# Reading an Antibody Interface on a GIY-YIG Protein

A loop tryptophan sits among tyrosines and charged side chains on the surface of our target, a bacterial GIY-YIG domain-containing protein. Facing it is an antibody Fv. Every structure and binding outcome here is a computer prediction, with nothing measured.

Target: MKQGYVYIMSNHSRSTLYIGVTSNLERRILEHKSSTGSKFTTHYHLTDLLYYEPVEGMENAIRREKQLKAWHREWKWTLINAENPDLKDLSVGWFTEKEIQEYSRNANGRSP

Starting binder: VH: EVTLKESGPALVKPTQTLTLTCTFSGFSFSTGFYTVGWIRQPPGKALEWLANIEQKDVKYYNPSLKNRLTISKDTSKNQVVLTMTNMDPVDTATYYCARIRFFRIVVWGQGTMVTVSS VL: DIQMTQSPSSLSASVGDRVTITCLASEDIDENLAWYQQKPGKAPKLLIYAADRLESGVPSRFSGSGSGTDYTLTISSLQPEDFATYYCQQSDDDSLTFGGGTKVEIK

The predicted pose of the binder on its target:
Amino acid sequence: MKQGYVYIMSNHSRSTLYIGVTSNLERRILEHKSSTGSKFTTHYHLTDLLYYEPVEGMENAIRREKQLKAWHREWKWTLINAENPDLKDLSVGWFTEKEIQEYSRNANGRSP
Amino acid sequence: EVTLKESGPALVKPTQTLTLTCTFSGFSFSTGFYTVGWIRQPPGKALEWLANIEQKDVKYYNPSLKNRLTISKDTSKNQVVLTMTNMDPVDTATYYCARIRFFRIVVWGQGTMVTVSS
Amino acid sequence: DIQMTQSPSSLSASVGDRVTITCLASEDIDENLAWYQQKPGKAPKLLIYAADRLESGVPSRFSGSGSGTDYTLTISSLQPEDFATYYCQQSDDDSLTFGGGTKVEIK
């Protein structure tokens, strides 16, 4: 059963939350930081990882993502604050600036 | 600087349980998305992955060895422990601890040779 | 379970030669492939990840390519320090599976 991850991204001001699901969390977060993710996350500059949880099985991860997307906004913040009360970007230190820049150049001709 | 060091017995008798400890420094499970794992290599043969453990205690095992392997961690000591049951002479190998970043091995320990014989 | 078939198992080459090593996956691995170099008595060293991305500090004569099931490591001009055994490794199924290795020997 393939490991899945449900995650929540935000902008710098923490005014917008984006909930996603992936089987490859590193690649997905790099896409968000390199502005090579979805048009929505690029447009709203959603580069900061506020929360993630591993979910056993991609079918279960997709169900969890849909569940979280349906939650009231305040419930999403309660979930985030339980593990990340300072609302820090959990992906600080995952990539160097060079890695982000190189991914952007290499991926510009490829659609998500 | 990230370092990893393996510790455990150099000699194990058949049927015994092997316990290996990896002690690491230069990173911590409390920051970043980091995984620690174990790989072995019998003398003169190919590399074989054994197990990984992630920061949030997600565990991955080589399917062919799953019933014999247990991986655990102690985040306060920066240690990861591998236990392998029912050792056999074919399990004689160098055992490496490794830092794994998103399923690629970015730092290897120096390795520890484990010989299984009567 | 994803199987990795690495070829050749060994090759002989001279300094300055272009060397190509191939790995075939039993199914599409979506470029989740790494290449490692190992010298006798030493731990392996990561060269390439994500099929074609060069690890920091690795000489530019090393390159990776491929997609789907077919992947290649190329050394554009073999140097004396490149005589070693090379391994591919896939990670698409939450497992790490190594190829059997390719020993590159001096001719």
């Amino acid at each position: 059963m393939k490991q899945g991850y449900v995650y929540i991204m935000s902008n710098h001001s923490r005014s917008t939350l984006y909930i996603g699901v992936t089987s490859n969390l590193e690649r997905r977060i790099l896409e968000h930081k390199s502005s090579t993710g979805s048009k929505f996350t690029t447009h709203y500059h959603l580069t900061d990882l506020l929360y993630y949880e591993p979910v056993e099985g991609m079918e279960n991860a997709i169900r969890r993502e849909k569940q979280l997307k349906a939650w009231h906004r305040e419930w999403k913040w309660t979930l985030i604050n339980a593990e990340n009360p300072d609302l820090k970007d959990l992906s600080v230190g995952w990539f160097t600036e060079k890695e982000i820049q190189e991914y952007s150049r290499n991926a510009n001709g490829r659609s998500p | 600087e990230v370092t990893l060091k393996e510790s455990g017995p150099a000699l194990v008798k058949p049927t015994q349980t092997l316990t290996l400890t990896c002690t690491f420094s230069g990173f911590s499970f409390s920051t970043g998305f980091y995984t620690v794992g174990w790989i072995r290599q019998p003398p003169g043969k190919a590399l074989e992955w054994l197990a990984n453990i992630e920061q949030k205690d997600v565990k991955y095992y080589n399917p062919s060895l799953k019933n014999r392997l247990t991986i655990s961690k102690d985040t306060s000591k920066n240690q990861v422990v591998l236990t392998m049951t029912n050792m056999d002479p074919v399990d004689t190998a160098t055992y490496y601890c490794a830092r794994i970043r998103f399923f690629r091995i970015v730092v290897w320990g120096q390795g520890t040779m484990v010989t299984v014989s009567s | 379970d994803i199987q990795m078939t690495q070829s050749p198992s060994s090759l002989s080459a001279s300094v300055g030669d272009r060397v190509t090593i191939t790995c075939l996956a039993s199914e599409d691995i979506d470029e989740n492939l790494a290449w490692y170099q190992q010298k006798p008595g030493k731990a392996p060293k990561l060269l390439i990840y994500a099929a074609d991305r060069l690890e920091s500090g690795v000489p530019s004569r090393f390159s990776g390519s491929g997609s789907g099931t077919d992947y290649t490591l190329t050394i554009s001009s073999l140097q004396p320090e490149d005589f070693a055994t090379y391994y591919c490794q896939q990670s698409d199924d939450d497992s790490l599976t190594f190829g059997g290795g390719t020993k590159v020997e001096i001719k």

Binder residues are marked HC (heavy chain) or LC (light chain), and unmarked residues are the target's. Numbering runs sequentially along each chain. Each candidate is compared with the template, the best design so far.

## LC Arg53 to Ala, LC Asp92 to Thr

Problem: How do these replacements change affinity?

Solution: Predicted affinity falls sharply, so the template stays. LC Arg53 rests against Tyr103, and LC Asp92 holds Lys2 through a salt bridge and a backbone hydrogen bond. The candidate cannot be placed reliably, and either replacement could be responsible.

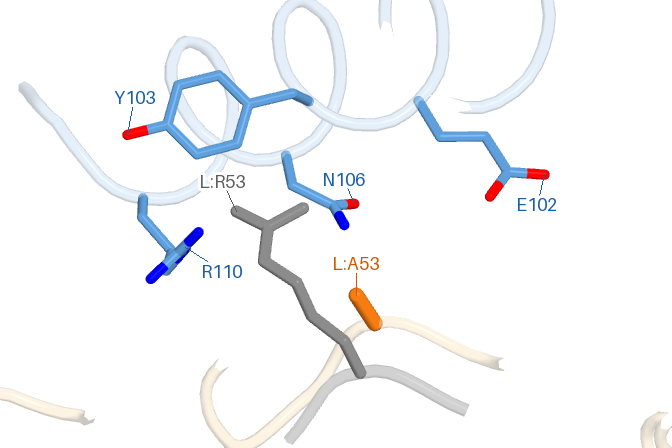
LC Arg53 to Ala near Tyr103, with the old side chain gray, the new one orange and target residues blue. These views use one predicted model apiece and draw its polar contacts as dashes; a bond that most other predictions lack is treated as absent in the text.

## HC Lys56 to Ile, LC Asp92 to Trp

Problem: Can we make these replacements without losing binding?

Solution: No, predicted binding drops steeply. HC Lys56 touches Tyr52 and Pro54 and pairs with Glu83, while LC Asp92 pairs with Lys2. Hydrophobic replacements can form neither salt bridge, which may explain why no convincing complex emerges.

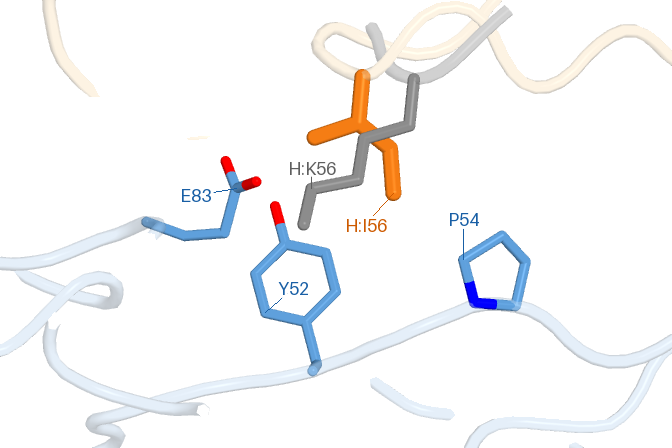
HC Lys56 to Ile beside Tyr52, Pro54 and Glu83.

## HC Glu54 to Asp, LC Arg53 to Asp

Problem: Would you expect these aspartates to loosen the binder's hold?

Solution: Yes, the modelled hold loosens greatly. One shortens the side chain that hydrogen-bonds to Tyr5, and the other reverses a charge beside Tyr103. Without a dependable structure, the new contacts are unknown.

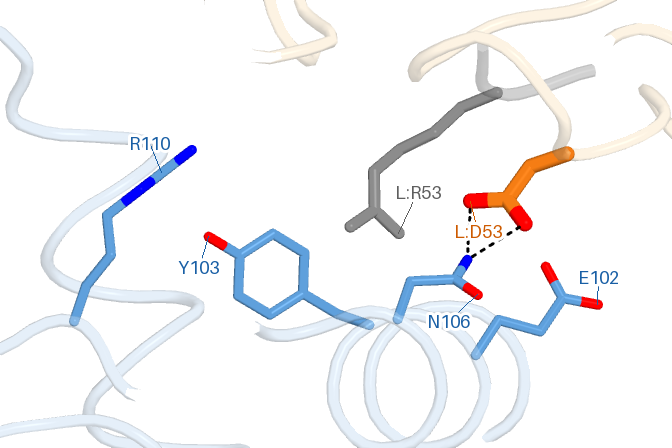
LC Arg53 to Asp near Glu102 and Tyr103.

## HC Arg101 to Leu, LC Tyr49 to Trp

Problem: Claim: this candidate binds better than the template. Agree or disagree?

Solution: Disagree; it is predicted to be about equal, and the template stays. HC Leu101 lies against Trp94 but lacks arginine's salt bridges to Glu26 and Glu99. The binder shifts, and framework LC Trp49 reaches Leu30 and Phe95, where tyrosine has no lasting contact. New hydrophobic packing may offset the lost charge pairs.

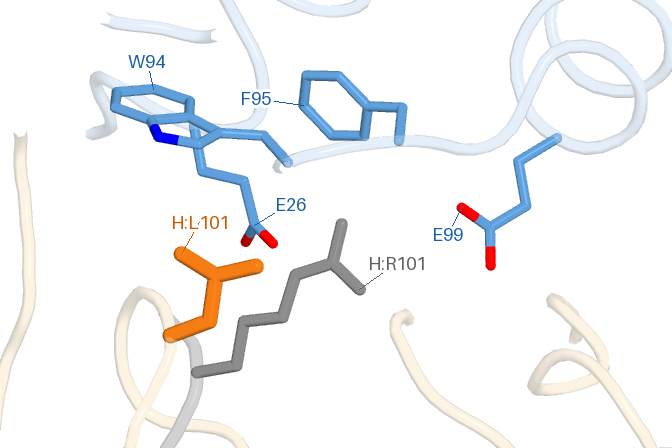
HC Arg101 to Leu among Glu26, Trp94 and Glu99.

## HC Tyr60 to Thr, LC Ser91 to Thr

Problem: What, if anything, would you expect these threonines to do to binding strength?

Solution: They are predicted to strengthen it greatly, and both enter the template. HC Thr60 gives up tyrosine's contacts with Gln3 and Tyr5, and LC position 91 has no stable target partner before or after. Elsewhere, HC Phe103 meets Asn24, while LC hydrogen bonds to Lys2 and Gln3 disappear. These contacts do not readily explain so large a gain.

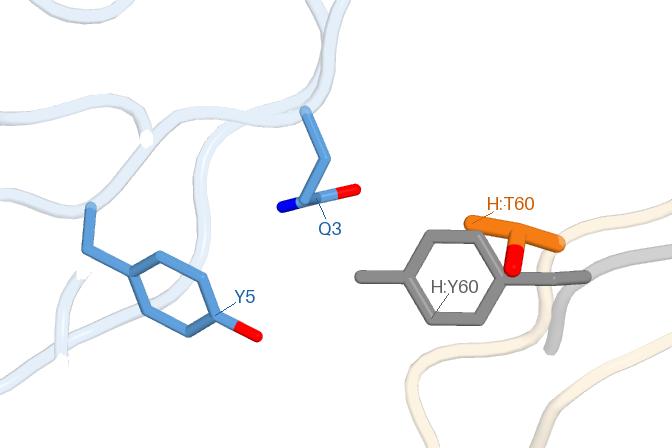
HC Tyr60 to Thr beside Gln3 and Tyr5.

## HC Ile105 to Val, LC Asn32 to Tyr

Problem: Quick question: does this candidate bind better?

Solution: Yes, predicted binding rises, and both replacements carry forward. LC Tyr32 trades asparagine's hydrogen bond to Arg27 for packing against Arg27 and Arg110, whose flat charged groups suit an aromatic ring. Backbone hydrogen bonds also appear, linking HC Phe102 and LC Thr91 to Arg27, and LC Arg53 to Arg110. HC position 105 makes no lasting contact either way, so tyrosine is the likelier contributor, though it is not tested alone.

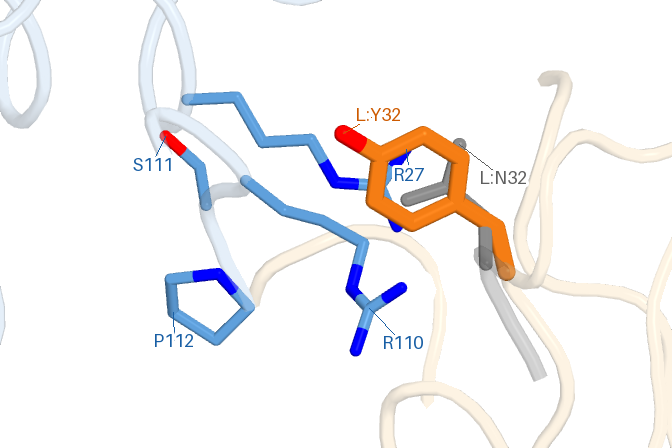
LC Asn32 to Tyr near Arg27 and Arg110.

## HC Tyr34 to Asn, HC Gln55 to Asn

Problem: How do these asparagines change affinity?

Solution: They raise predicted affinity and join the template. HC position 34 loses a faint contact with Gly93, while HC position 55 still only grazes Tyr52. The benefit may be indirect: HC Glu54 gains packing with Tyr5, HC Lys56 with Pro54, and HC Arg101 gains a salt bridge to Glu26.

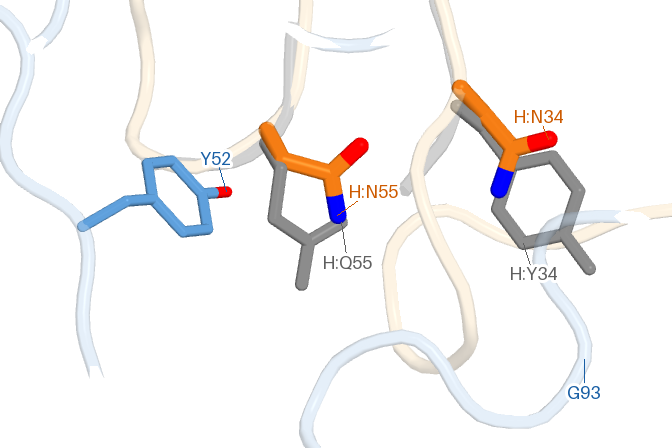
HC Gln55 to Asn and HC Tyr34 to Asn, with Tyr52 and Gly93.

## HC Arg104 to His, LC Asp30 to Glu

Problem: Can we order this candidate without worrying about binding?

Solution: Yes, predicted binding holds steady, though the template stays. Either residue at HC position 104 merely brushes Pro112. The longer LC Glu30 loses aspartate's salt bridge and backbone hydrogen bond to Arg110, but LC Asp52 picks up a salt bridge there, perhaps compensating.

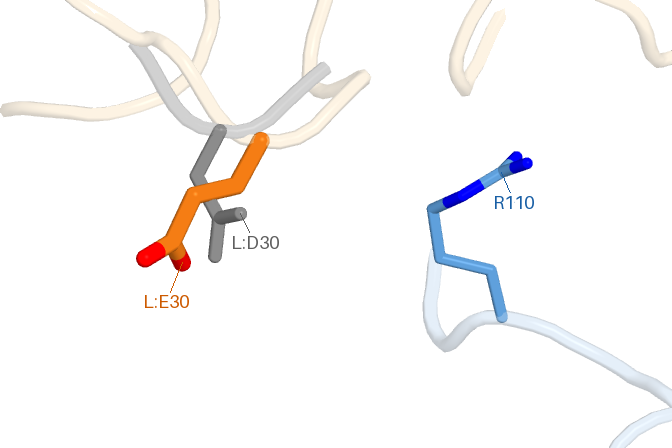
LC Asp30 to Glu beside Arg110.

## HC Arg101 to His, LC Thr91 to Tyr

Problem: Would you expect these rings to loosen the hold?

Solution: Yes, the predicted hold is far weaker, with no reliable bound arrangement. Histidine, shorter and mostly neutral, is unlikely to reproduce arginine's bridges to Glu26 and Glu99. Tyrosine may also crowd the spot where LC Thr91 makes a backbone hydrogen bond to Arg27.

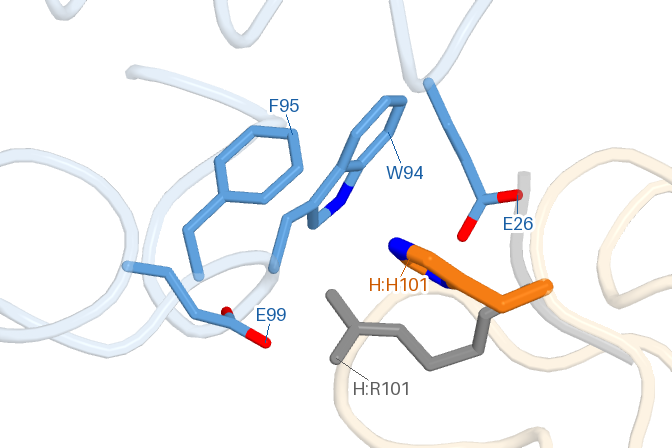
HC Arg101 to His, laid onto the template's pose near Glu26, Trp94 and Glu99.

## HC Lys56 to Val, HC Arg104 to Ile

Problem: Claim: these branched side chains make a better binder. Agree or disagree?

Solution: Disagree; predicted binding is worse. HC Val56 still touches Tyr52 but loses the hydrogen bond to its backbone, the Pro54 contact and the Glu83 bridge. HC Phe33 also parts from Leu25 and Tyr52, although the LC gains contacts with Arg110 and Pro112. Since HC position 104 only skims Pro112 in both designs, the missing lysine is the more plausible cause.

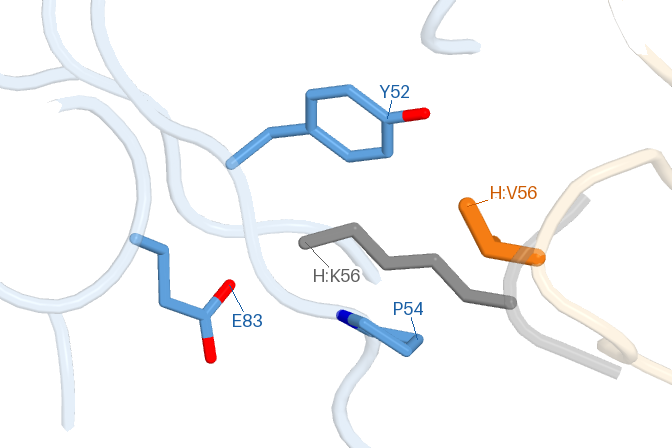
HC Lys56 to Val beside Tyr52, Pro54 and Glu83.

## LC Tyr32 to Lys, LC Arg53 to Asn

Problem: Quickly now: does this pair improve binding?

Solution: No, computed binding stays about the same, and neither replacement is kept. LC Lys32 lies against Arg27 despite their like charges, and both replaced positions lose contact with Arg110. LC Asp52 takes over the Arg110 salt bridge from LC Asp30, suggesting an adaptable edge of the interface.

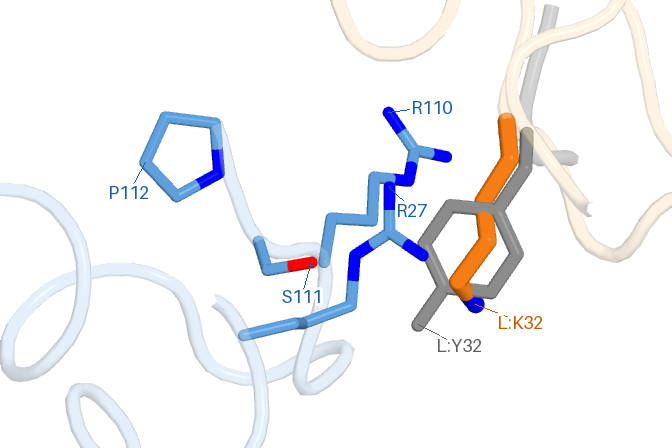
LC Tyr32 to Lys near Arg27 and Arg110.

## HC Glu54 to Phe, HC Arg101 to Leu

Problem: How does affinity respond to these hydrophobic replacements?

Solution: Predicted affinity falls sharply, and no trustworthy complex results. Phenylalanine cannot supply glutamate's hydrogen bond to Tyr5, nor leucine the bridges to Glu26 and Glu99. HC Leu101 is tolerated alongside LC Trp49 on an earlier template, so we cannot simply blame the leucine.

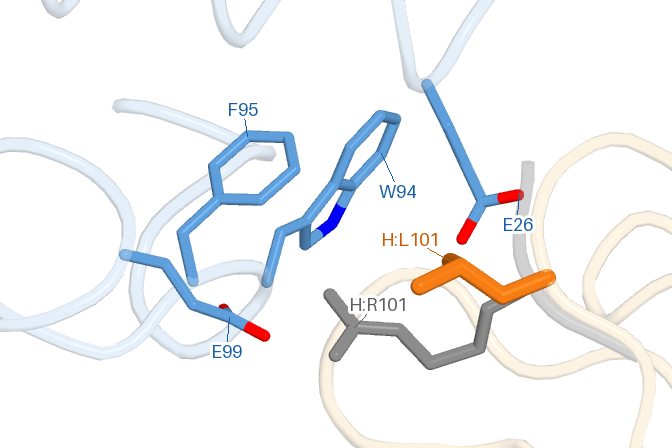
HC Arg101 to Leu, laid onto the template's pose near Glu26, Trp94 and Glu99.

## HC Phe33 to Tyr, HC Phe102 to Tyr

Problem: Can we add these hydroxyl groups without losing binding?

Solution: Yes, binding is expected to hold steady, and the template stands. HC Tyr33 retains the ring contacts with Leu25, Glu26, Tyr52 and Trp94. HC Tyr102 retains those with Glu26, Arg27, Leu30, Phe95 and Pro112, adding a hydrogen bond to Glu99. The shared aromatic ring seems to be what counts.

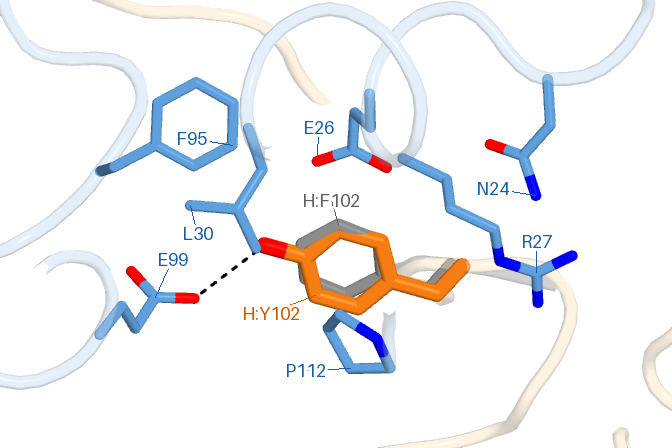
HC Phe102 to Tyr among Glu26, Arg27, Leu30, Phe95 and Glu99.

## HC Phe33 to Val, HC Lys56 to Ile

Problem: Would you expect this pair to loosen the binder's grip?

Solution: Yes, the modelled grip weakens greatly, and the binder's placement becomes uncertain. Valine is probably too small to span Leu25, Tyr52 and Trp94 as the ring does, and isoleucine cannot pair with Glu83. Their separate costs are unknown.

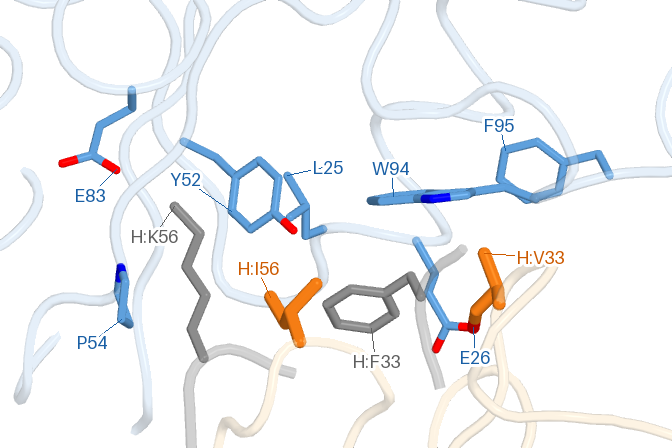
HC Phe33 to Val and HC Lys56 to Ile, with Leu25, Tyr52, Glu83 and Trp94.

## HC Glu54 to Asp, HC Lys56 to Arg

Problem: Claim: these charge-preserving replacements beat the template. Agree or disagree?

Solution: Disagree; the candidate is predicted to bind worse. The hydrogen bonds to Tyr5 and Tyr52 survive, as does the Glu83 bridge. However, HC Asp54 loses packing against Tyr5, and HC Arg56 against Pro54, so shape may matter alongside charge.

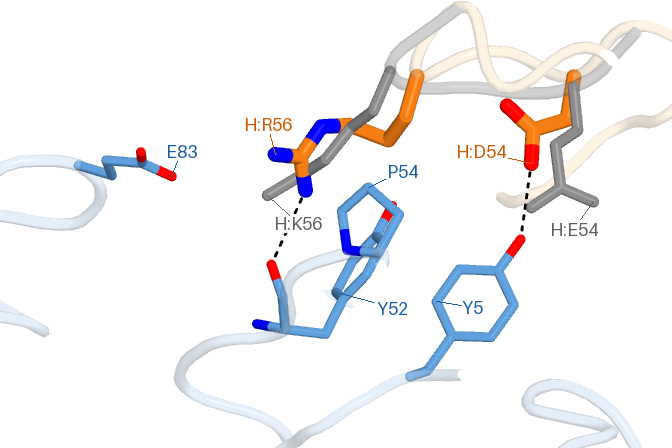
HC Lys56 to Arg and HC Glu54 to Asp, with Tyr5, Tyr52, Pro54 and Glu83.

## HC Asn34 to Gln, LC Asp94 to Ser

Problem: What, if anything, should these replacements do to binding strength?

Solution: Little or nothing, by prediction, so the template stays. HC position 34 has no regular target partner either way. LC Ser94 loses aspartate's hydrogen bond to the Gln3 backbone, which appears dispensable here.

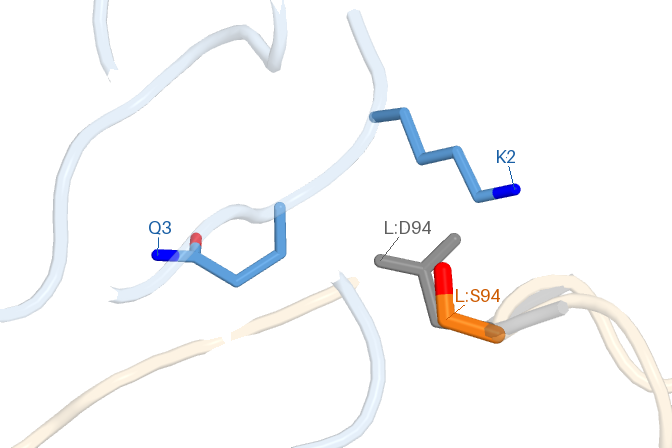
LC Asp94 to Ser beside Lys2 and Gln3.

## What this target wants

The best design combines HC Tyr34 to Asn, HC Gln55 to Asn, HC Tyr60 to Thr, HC Ile105 to Val, LC Asn32 to Tyr and LC Ser91 to Thr. It is predicted to bind far better than the start, with a confidently modelled interface.

Final binder: VH: EVTLKESGPALVKPTQTLTLTCTFSGFSFSTGFNTVGWIRQPPGKALEWLANIENKDVKTYNPSLKNRLTISKDTSKNQVVLTMTNMDPVDTATYYCARIRFFRVVVWGQGTMVTVSS VL: DIQMTQSPSSLSASVGDRVTITCLASEDIDEYLAWYQQKPGKAPKLLIYAADRLESGVPSRFSGSGSGTDYTLTISSLQPEDFATYYCQQTDDDSLTFGGGTKVEIK

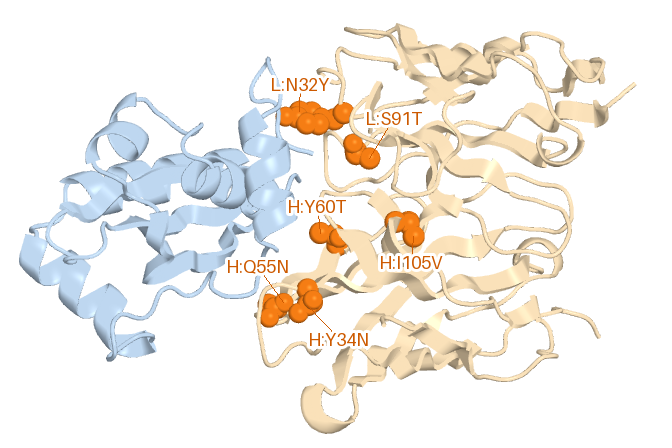
The final complex, with the target pale blue, the binder pale orange and side chains that differ from the start as orange spheres.

The predictions favor aromatic rings, phenylalanine or tyrosine, at HC positions 33 and 102, against the helix bearing Leu25 to Leu30 and the loop bearing Trp94 and Phe95. Around them they favor long charged side chains: HC Glu54 for Tyr5, HC Lys56 for Tyr52 and Glu83, and HC Arg101 for Glu26 and Glu99.

They also favor threonines at HC position 60 and LC position 91, taken together. LC Tyr32 and neighbouring acids suit Arg27 and Arg110, although this edge accepts alternatives.

The predictions discourage branched hydrophobic residues at HC position 56, reshaping HC Glu54, shrinking HC Phe33, removing the LC Asp92 charge, and losing HC Arg101 without compensating contacts. Each warning rests on paired replacements, so the blame at any one position remains an inference.